The binder covers a patch of the Rufibacter protein TonB that combines the face of a β-sheet, a largely hydrophobic helix near the N-terminus, and the loop that follows this helix. The starting design is a 66-residue minibinder whose three helices lie across these features. All structures and binding effects described here come from computational prediction, and none has been measured.

Target sequence: MKLKNSLLAGLFALMTAGAFAFEAPRTVVQTGKLPVAEHYNGGQDSLVAHLQRSIQYPALAKRNRMQGQCIIGFTLQEDGAITNLKILKEVGGGTGQEALRVVQLLKFKAPGYSQQYSVPVNFKL

Starting binder sequence: QSQDDEELEEAFERFMAEALRNLLRRNGDRYSSLEDVLSDFFRNNPDLQEAYEEYLRRRRRRRAAA

Co-folded model of the target and the binder:
């Protein structure tokens, strides 16, 4: 049985209605694995290092000792362009906006297809 | 506060809808249920599993406050 656009609408209804919440399986421990890294020159280690080097800790967040992980979602286009960036998880104090900025600096190889990916951006004092 | 939560919820919903649409367009024949799609997606994207749990927590707070 093929999945269709009507199933995507059903998925949306389930996520928004609150009558049924899919509980993601807990079989995946936070491993730091980033699927988008296969399209990054130098792999995941280079990607993470670039993100960490690029962070300018927002003054408000630093003053209030706000720490944690922002998660940025985006579309990686078939030519390697990054589009439609969104903050999916926020720490506050301007960290979400800083995370958007640093993700935009990344340069990916062309994957040959369009797909949504995410990266965590860690703010640690 | 409720305005920021609403924006984050909408951002996550739009992101997921597009991600699943593209995944199914490329790989729809591999799946037989929505549960299989979501399980596979979150298994391969553990940071999004954390974002989804945060999304659910934000929704629960907003509905409890209404």
């Amino acid at each position: 049985m093929k999945l269709k656009n009507s199933l995507l609408a059903g998925l949306f209804a389930l996520m928004t209605a609150g009558a049924f919440a899919f509980e993601a399986p807990r079989t995946v421990v936070q491993t730091g694995k980033l699927p988008v890294a296969e399209h990054y020159n130098g792999g995941q280690d280079s990607l993470v290092a670039h993100l960490q080097r690029s962070i300018q800790y927002p003054a408000l967040a630093k003053r209030n000792r706000m720490q944690g992980q922002c998660i940025i979602g985006f579309t990686l286009q078939e030519d390697g362009a990054i589009t439609n960036l969104k903050i999916l998880k926020e720490v506050g104090g301007g960290t979400g906006q800083e995370a958007l900025r640093v993700v935009q600096l990344l340069k990916f190889k062309a994957p040959g297809y369009s797909q949504q990916y995410s990266v965590p951006v860690n703010f640690k004092l | 506060q409720s305005q920021d939560d609403e924006e984050l919820e909408e951002a996550f919903e739009r992101f997921m809808a597009e991600a699943l649409r593209n995944l199914l367009r490329r790989n729809g024949d591999r799946y037989s249920s929505l549960e299989d799609v979501l399980s596979d997606f979150f298994r391969n994207n553990p940071d999004l599993q954390e974002a989804y749990e945060e999304y659910l927590r934000r929704r629960r707070r907003r509905r409890a406050a209404a």

Each mutant is made from, and compared with, the working design, meaning the best binder so far. Substitutions always refer to the binder.

## Mutant 1: S39H

S39H, in helix 2, leaves predicted binding about the same. The serine only grazes target F22 and P25, whereas the larger histidine rests against P25. Elsewhere, binder Y55 gains contact with target T16, but other contacts with the target's N-terminal helix disappear. The added packing brings no net benefit, and the substitution is not kept.

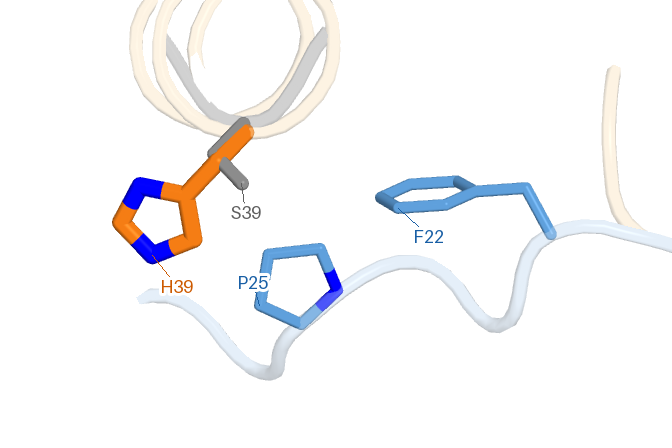
S39H beside target F22 and P25, with the old side chain in gray, the new one in orange and target residues in blue. Throughout, dashed lines are the polar contacts of just the one model drawn; only those that persist from model to model count as bonds in the text.

## Mutant 2: F15V and N44W

Pairing F15V in helix 1 with N44W in helix 2 gives a large predicted loss. In the working design, binder F15 lies on the sheet against target G73, F74, L88, Q116 and Y117, while binder N44 just brushes target P35. The mutant cannot be placed reliably on the target, so its contacts are unknown. Valine is probably too short to replace the ring, although the bulky tryptophan may also contribute. Neither is kept.

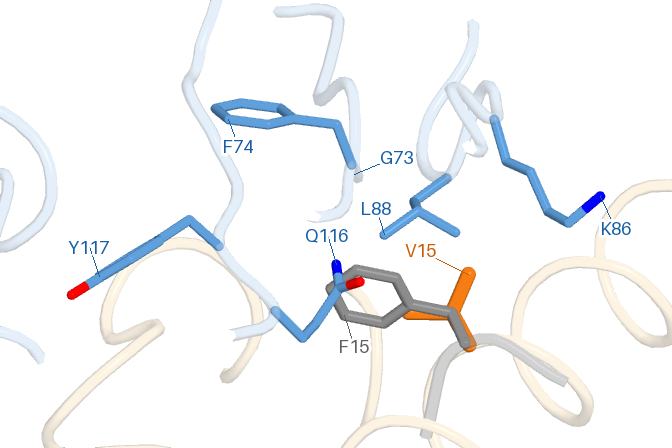
F15V with target G73, F74, K86, L88, Q116 and Y117.

## Mutant 3: L8R and E13L

With L8R and E13L, both in helix 1, the design ranks worse. Binder L8 sits against target I87 and E90, and arginine retains only E90, with no salt bridge despite the opposite charges. Binder E13 contacts target T16, but leucine hardly reaches it or neighboring M15. Binder A11 also loses target K86. Giving up the hydrophobic contact with I87 is a plausible cost, but the substitutions are not tested separately. Both are discarded.

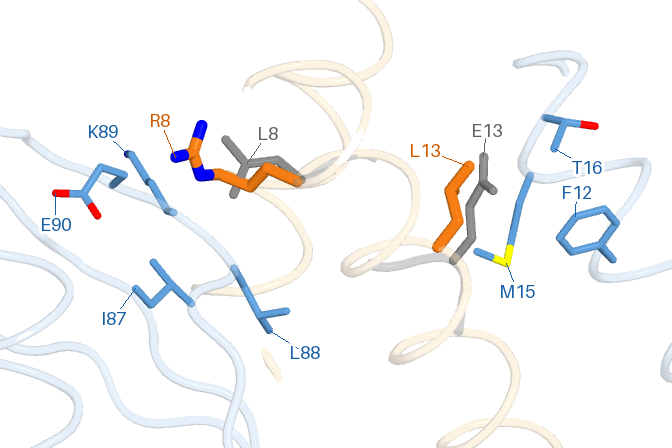
L8R and E13L with target F12, M15, T16, I87, L88, K89 and E90.

## Mutant 4: A11V and F42I

A11V in helix 1 and F42I in helix 2 are together predicted to impair binding severely. Beforehand, binder A11 lies against target K86 and binder F42 against target F22; afterwards, there is no dependable model of the complex. Valine may crowd the sheet, isoleucine removes an aromatic contact, and both are β-branched, which can be awkward in a helix. Any of these could matter, and the pair is dropped.

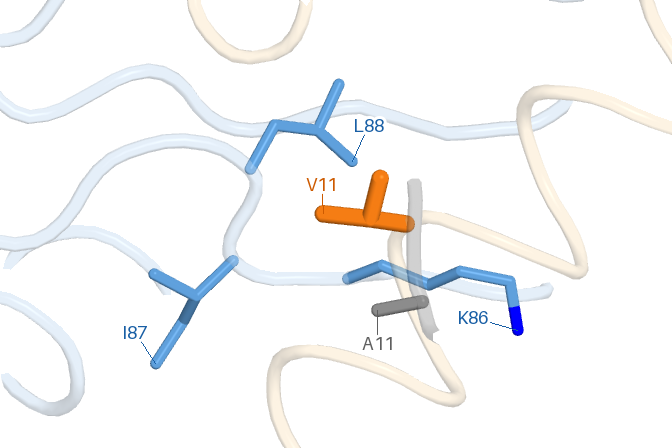
A11V overlaid on the earlier design's pose, near target K86, I87 and L88.

## Mutant 5: S32A

The loop substitution S32A ranks about level with the working design. Serine has only a glancing contact with target M1, and alanine has no lasting partner. Binder E13 and A17 lose their contacts with target T16 and F12, respectively, which suggests that these contribute little. The working design keeps its serine.

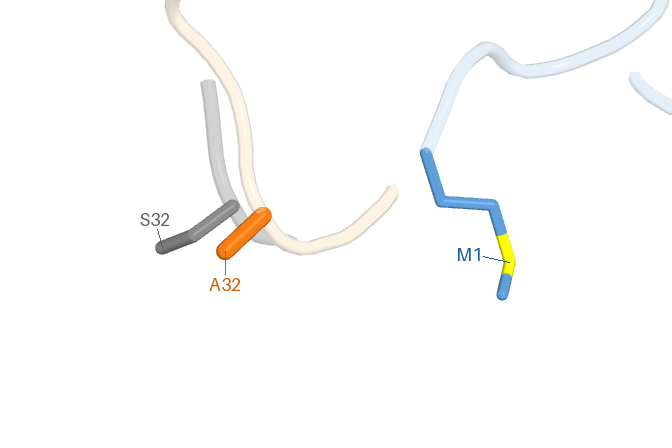
S32A near target M1.

## Mutant 6: F15G and A17Y

Predicted affinity decreases sharply with F15G and A17Y in helix 1. Glycine removes the ring that covers the target sheet and also tends to destabilize helices. Tyrosine adds bulk where binder A17 meets target F12. No trustworthy bound arrangement emerges. Losing the ring is a likely cause, as in mutant 2, but a second substitution again prevents a firm assignment. Neither is carried forward.

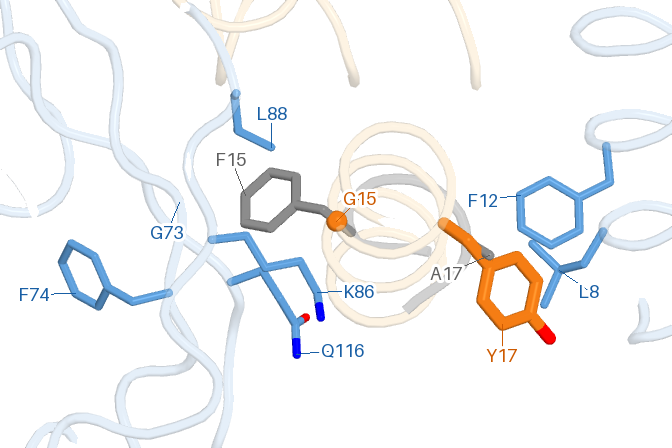
F15G and A17Y overlaid on the earlier design's pose, with target L8, F12, G73, F74, K86, L88 and Q116.

## Mutant 7: R26K and Y52A

R26K in helix 1 and Y52A in helix 3 together make little difference to predicted affinity. Lysine preserves the arginine's hydrogen bond to target Q115 and trades packing against target Y113 for a hydrogen bond to the backbone of target S114. Alanine gives up the tyrosine's contacts with target M15 and F22, including a hydrogen bond to the F22 backbone.

The binder shifts, bringing its L8 against target L88 and its R14 against target K86. Gains on the sheet may offset the missing tyrosine, or the tyrosine may matter less than its contacts suggest. The working design is unchanged.

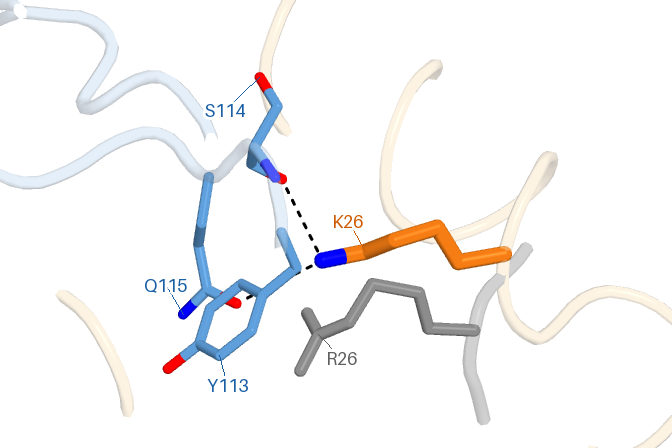
R26K with target Y113, S114 and Q115.

## Mutant 8: R25K

R25K, in helix 1, is predicted to be roughly neutral. Neither side chain engages the target consistently, and the positive charge is conserved. A salt bridge between binder E50 and target K89 is among the contacts lost elsewhere, without evident cost. The lysine is not adopted.

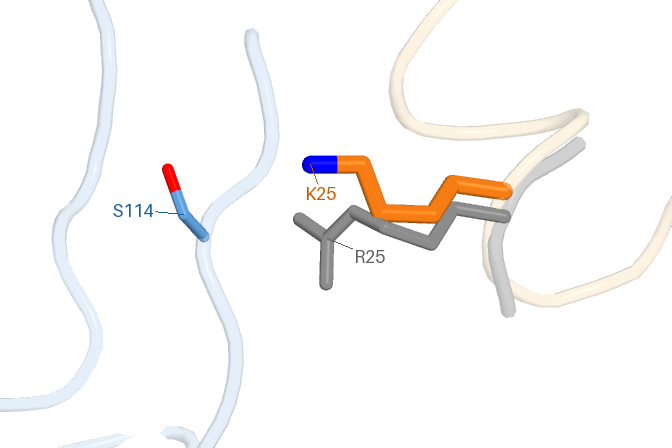
R25K near target S114.

## Mutant 9: R25S

R25S also ranks about the same as the working design. Serine, like arginine, finds no stable partner on the target, although binder N22 gains a hydrogen bond to the backbone of target S114. Neither length nor charge seems important at binder position 25, and arginine stays.

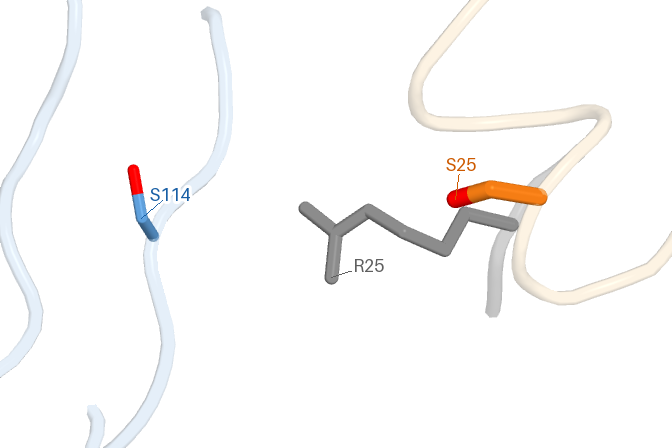
R25S near target S114.

## Mutant 10: A19S

A19S, in helix 1, is predicted to improve binding. Alanine contacts target Q116 and hydrogen-bonds through its backbone to target Q115; serine keeps only the Q116 contact. The binder settles into a different position, where its E18 forms a salt bridge with target K86, its N22 bonds to the backbone of target S114, and its N45 meets target Y117. Binder F12, E13 and A17 lose contacts.

The serine makes no new hydrogen bond to the target, so its own contacts do not explain the gain, which may come from the repositioning. A19S enters the working design.

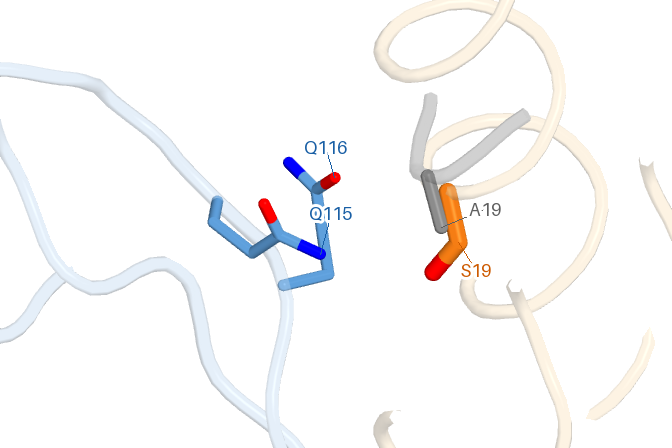
A19S with target Q115 and Q116.

## Mutant 11: S33G and D47K

The mutant carrying S33G in a loop and D47K in helix 3 ranks far worse. Binder S33 scarcely reaches target L7, but binder D47 lies against target I71, S118 and P120 and hydrogen-bonds to S118. The mutant's placement is too uncertain to assign contacts. A long, positively charged side chain may suit this partly hydrophobic site poorly, and glycine may loosen the loop. Both are left behind.

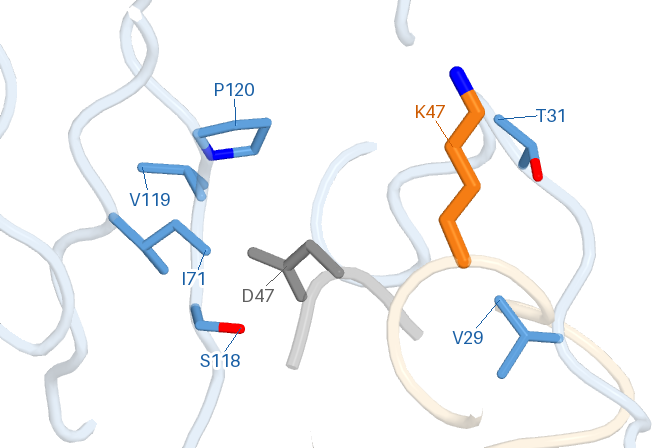
D47K overlaid on the earlier design's pose, with target V29, T31, I71, S118, V119 and P120.

## Mutant 12: V37Y and N45F

With V37Y in helix 2 and N45F in the following loop, the design is predicted to bind much more weakly. Tyrosine loses the valine's faint contact with target L7. Binder N45 touches target Y117 and hydrogen-bonds to the backbone and side chain of target S118. Phenylalanine spreads over target Q116, Y117 and S118 but cannot supply those bonds, and binder F15 and S19 lose target Y117 and Q116, respectively.

Extra packing seems a poor exchange for the asparagine's polar contacts, though V37Y may share responsibility. The pair is not retained.

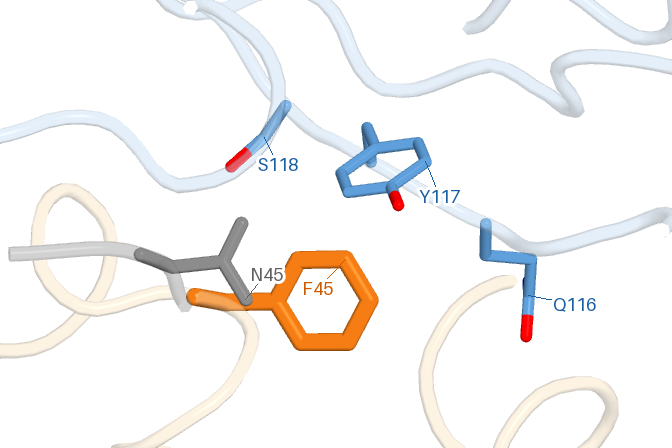
N45F with target Q116, Y117 and S118.

## Mutant 13: F15W

F15W alone produces a large predicted loss. Tryptophan still covers target G73, F74, L88 and Q116, but contacts target K86 in place of Y117. Around it, binder A11 loses its packing against K86, binder E18 its salt bridge to that lysine, and binder N22 its bond to the target S114 backbone. The larger ring appears to disturb a close fit between helix 1 and the sheet, so aromatic character alone seems insufficient. Phenylalanine stays.

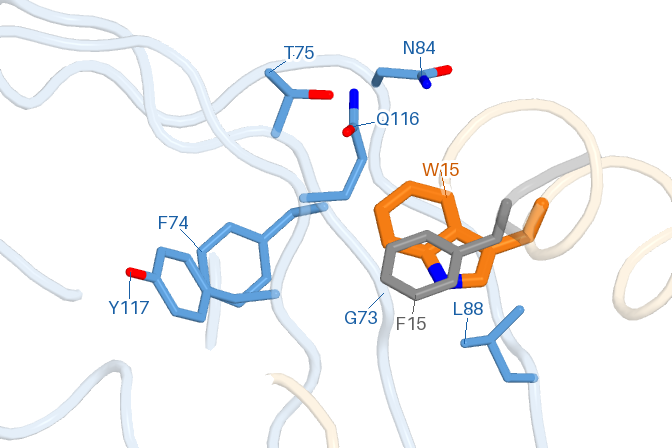
F15W with target G73, F74, T75, N84, L88, Q116 and Y117.

## Mutant 14: N44I and D47F

Predicted affinity increases when N44I in helix 2 is combined with D47F in helix 3. Binder N44 only skims the target, whereas isoleucine packs against target Y117, a contact that binder N45 now gives up. Phenylalanine loses the aspartate's contacts with target I71 and S118, hydrogen bond included, but keeps target P120 and reaches G32 and L34 in the target's loop.

Both substitutions put nonpolar side chains against largely nonpolar surface, which plausibly explains the gain, though their separate shares are unknown. Both join A19S in the working design.

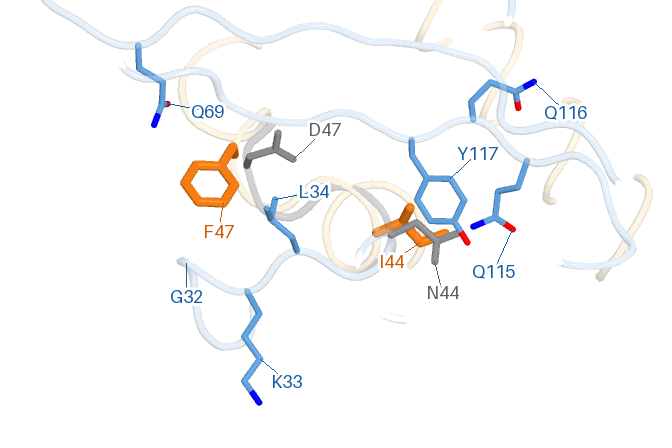
D47F and N44I with target G32, K33, L34, Q69, Q115, Q116 and Y117.

## Mutant 15: F15E

F15E is predicted to impair binding greatly. Glutamate stays against target G73, L88 and Q116, adding a salt bridge to target K86 and a hydrogen bond to Q116, but it loses target F74 and Y117. The binder moves, and its N22 no longer bonds to target S114 or Q116. The new polar contacts apparently cannot repay the loss of the ring and the cost of partly burying a charge. The substitution is rejected.

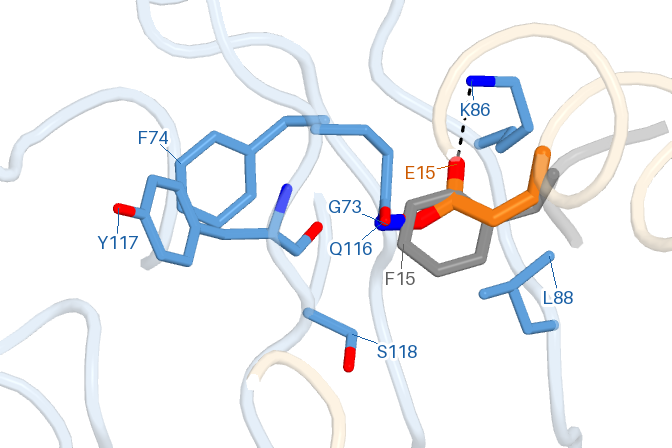
F15E with target G73, F74, K86, L88, Q116, Y117 and S118.

## Mutant 16: R21Q

R21Q, in helix 1, brings no appreciable change in predicted binding. In the working design the arginine has no persistent target contact, and glutamine merely grazes target L8. Binder F42 loses target A24, and binder Q49 loses its hydrogen bond to the target P25 backbone, with no clear penalty. The substitution is not carried forward.

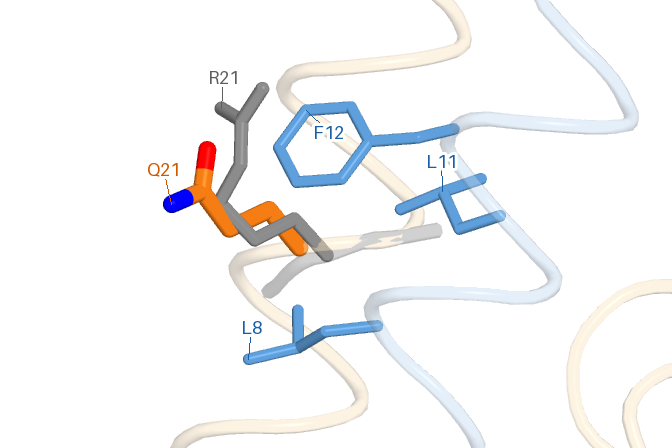
R21Q with target L8, L11 and F12.

## The resulting design

The best design overall carries A19S, N44I and D47F. It ranks far better than the starting design, and its interface is predicted with confidence.

Final binder sequence: QSQDDEELEEAFERFMAESLRNLLRRNGDRYSSLEDVLSDFFRINPFLQEAYEEYLRRRRRRRAAA

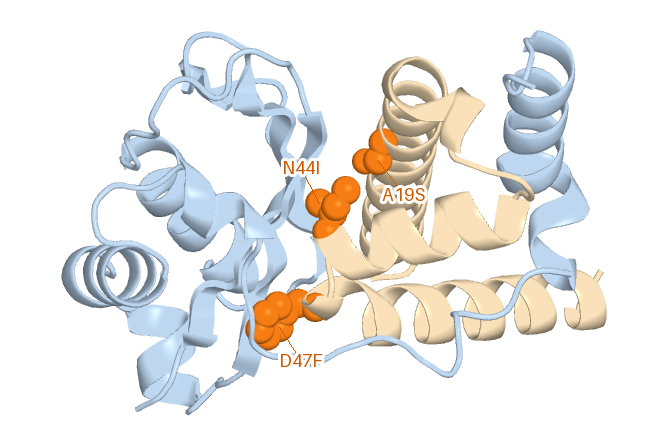
The whole final complex, with the target in pale blue, the binder in pale orange and side chains that differ from the start as orange spheres.

## What this target wants from a binder

The predictions most clearly favor phenylalanine at binder position 15, lying over target G73 and its neighbors on the sheet. The site seems to need a hydrophobic ring of that size: tryptophan and glutamate each give large predicted losses, as do the double mutants containing valine or glycine. Along the same helix, serine is favored over alanine at position 19, in an arrangement where binder E18 and N22 make polar contacts with target K86, S114 and Q116.

Where helix 2 turns into helix 3, the predictions favor hydrophobic binder residues I44 and F47 against target Y117, L34 and P120, with binder N45 between them hydrogen-bonding to target S118. This evidence comes from paired substitutions, as does the case for keeping binder L8, A11 and F42 and for avoiding phenylalanine at 45 or lysine at 47.

The substitutions tried at binder positions 21, 25, 32 and 39 make little predicted difference. Overall, the predictions favor adding nonpolar contact around the turn into helix 3 while avoiding extra bulk or charge where binder F15 meets the sheet.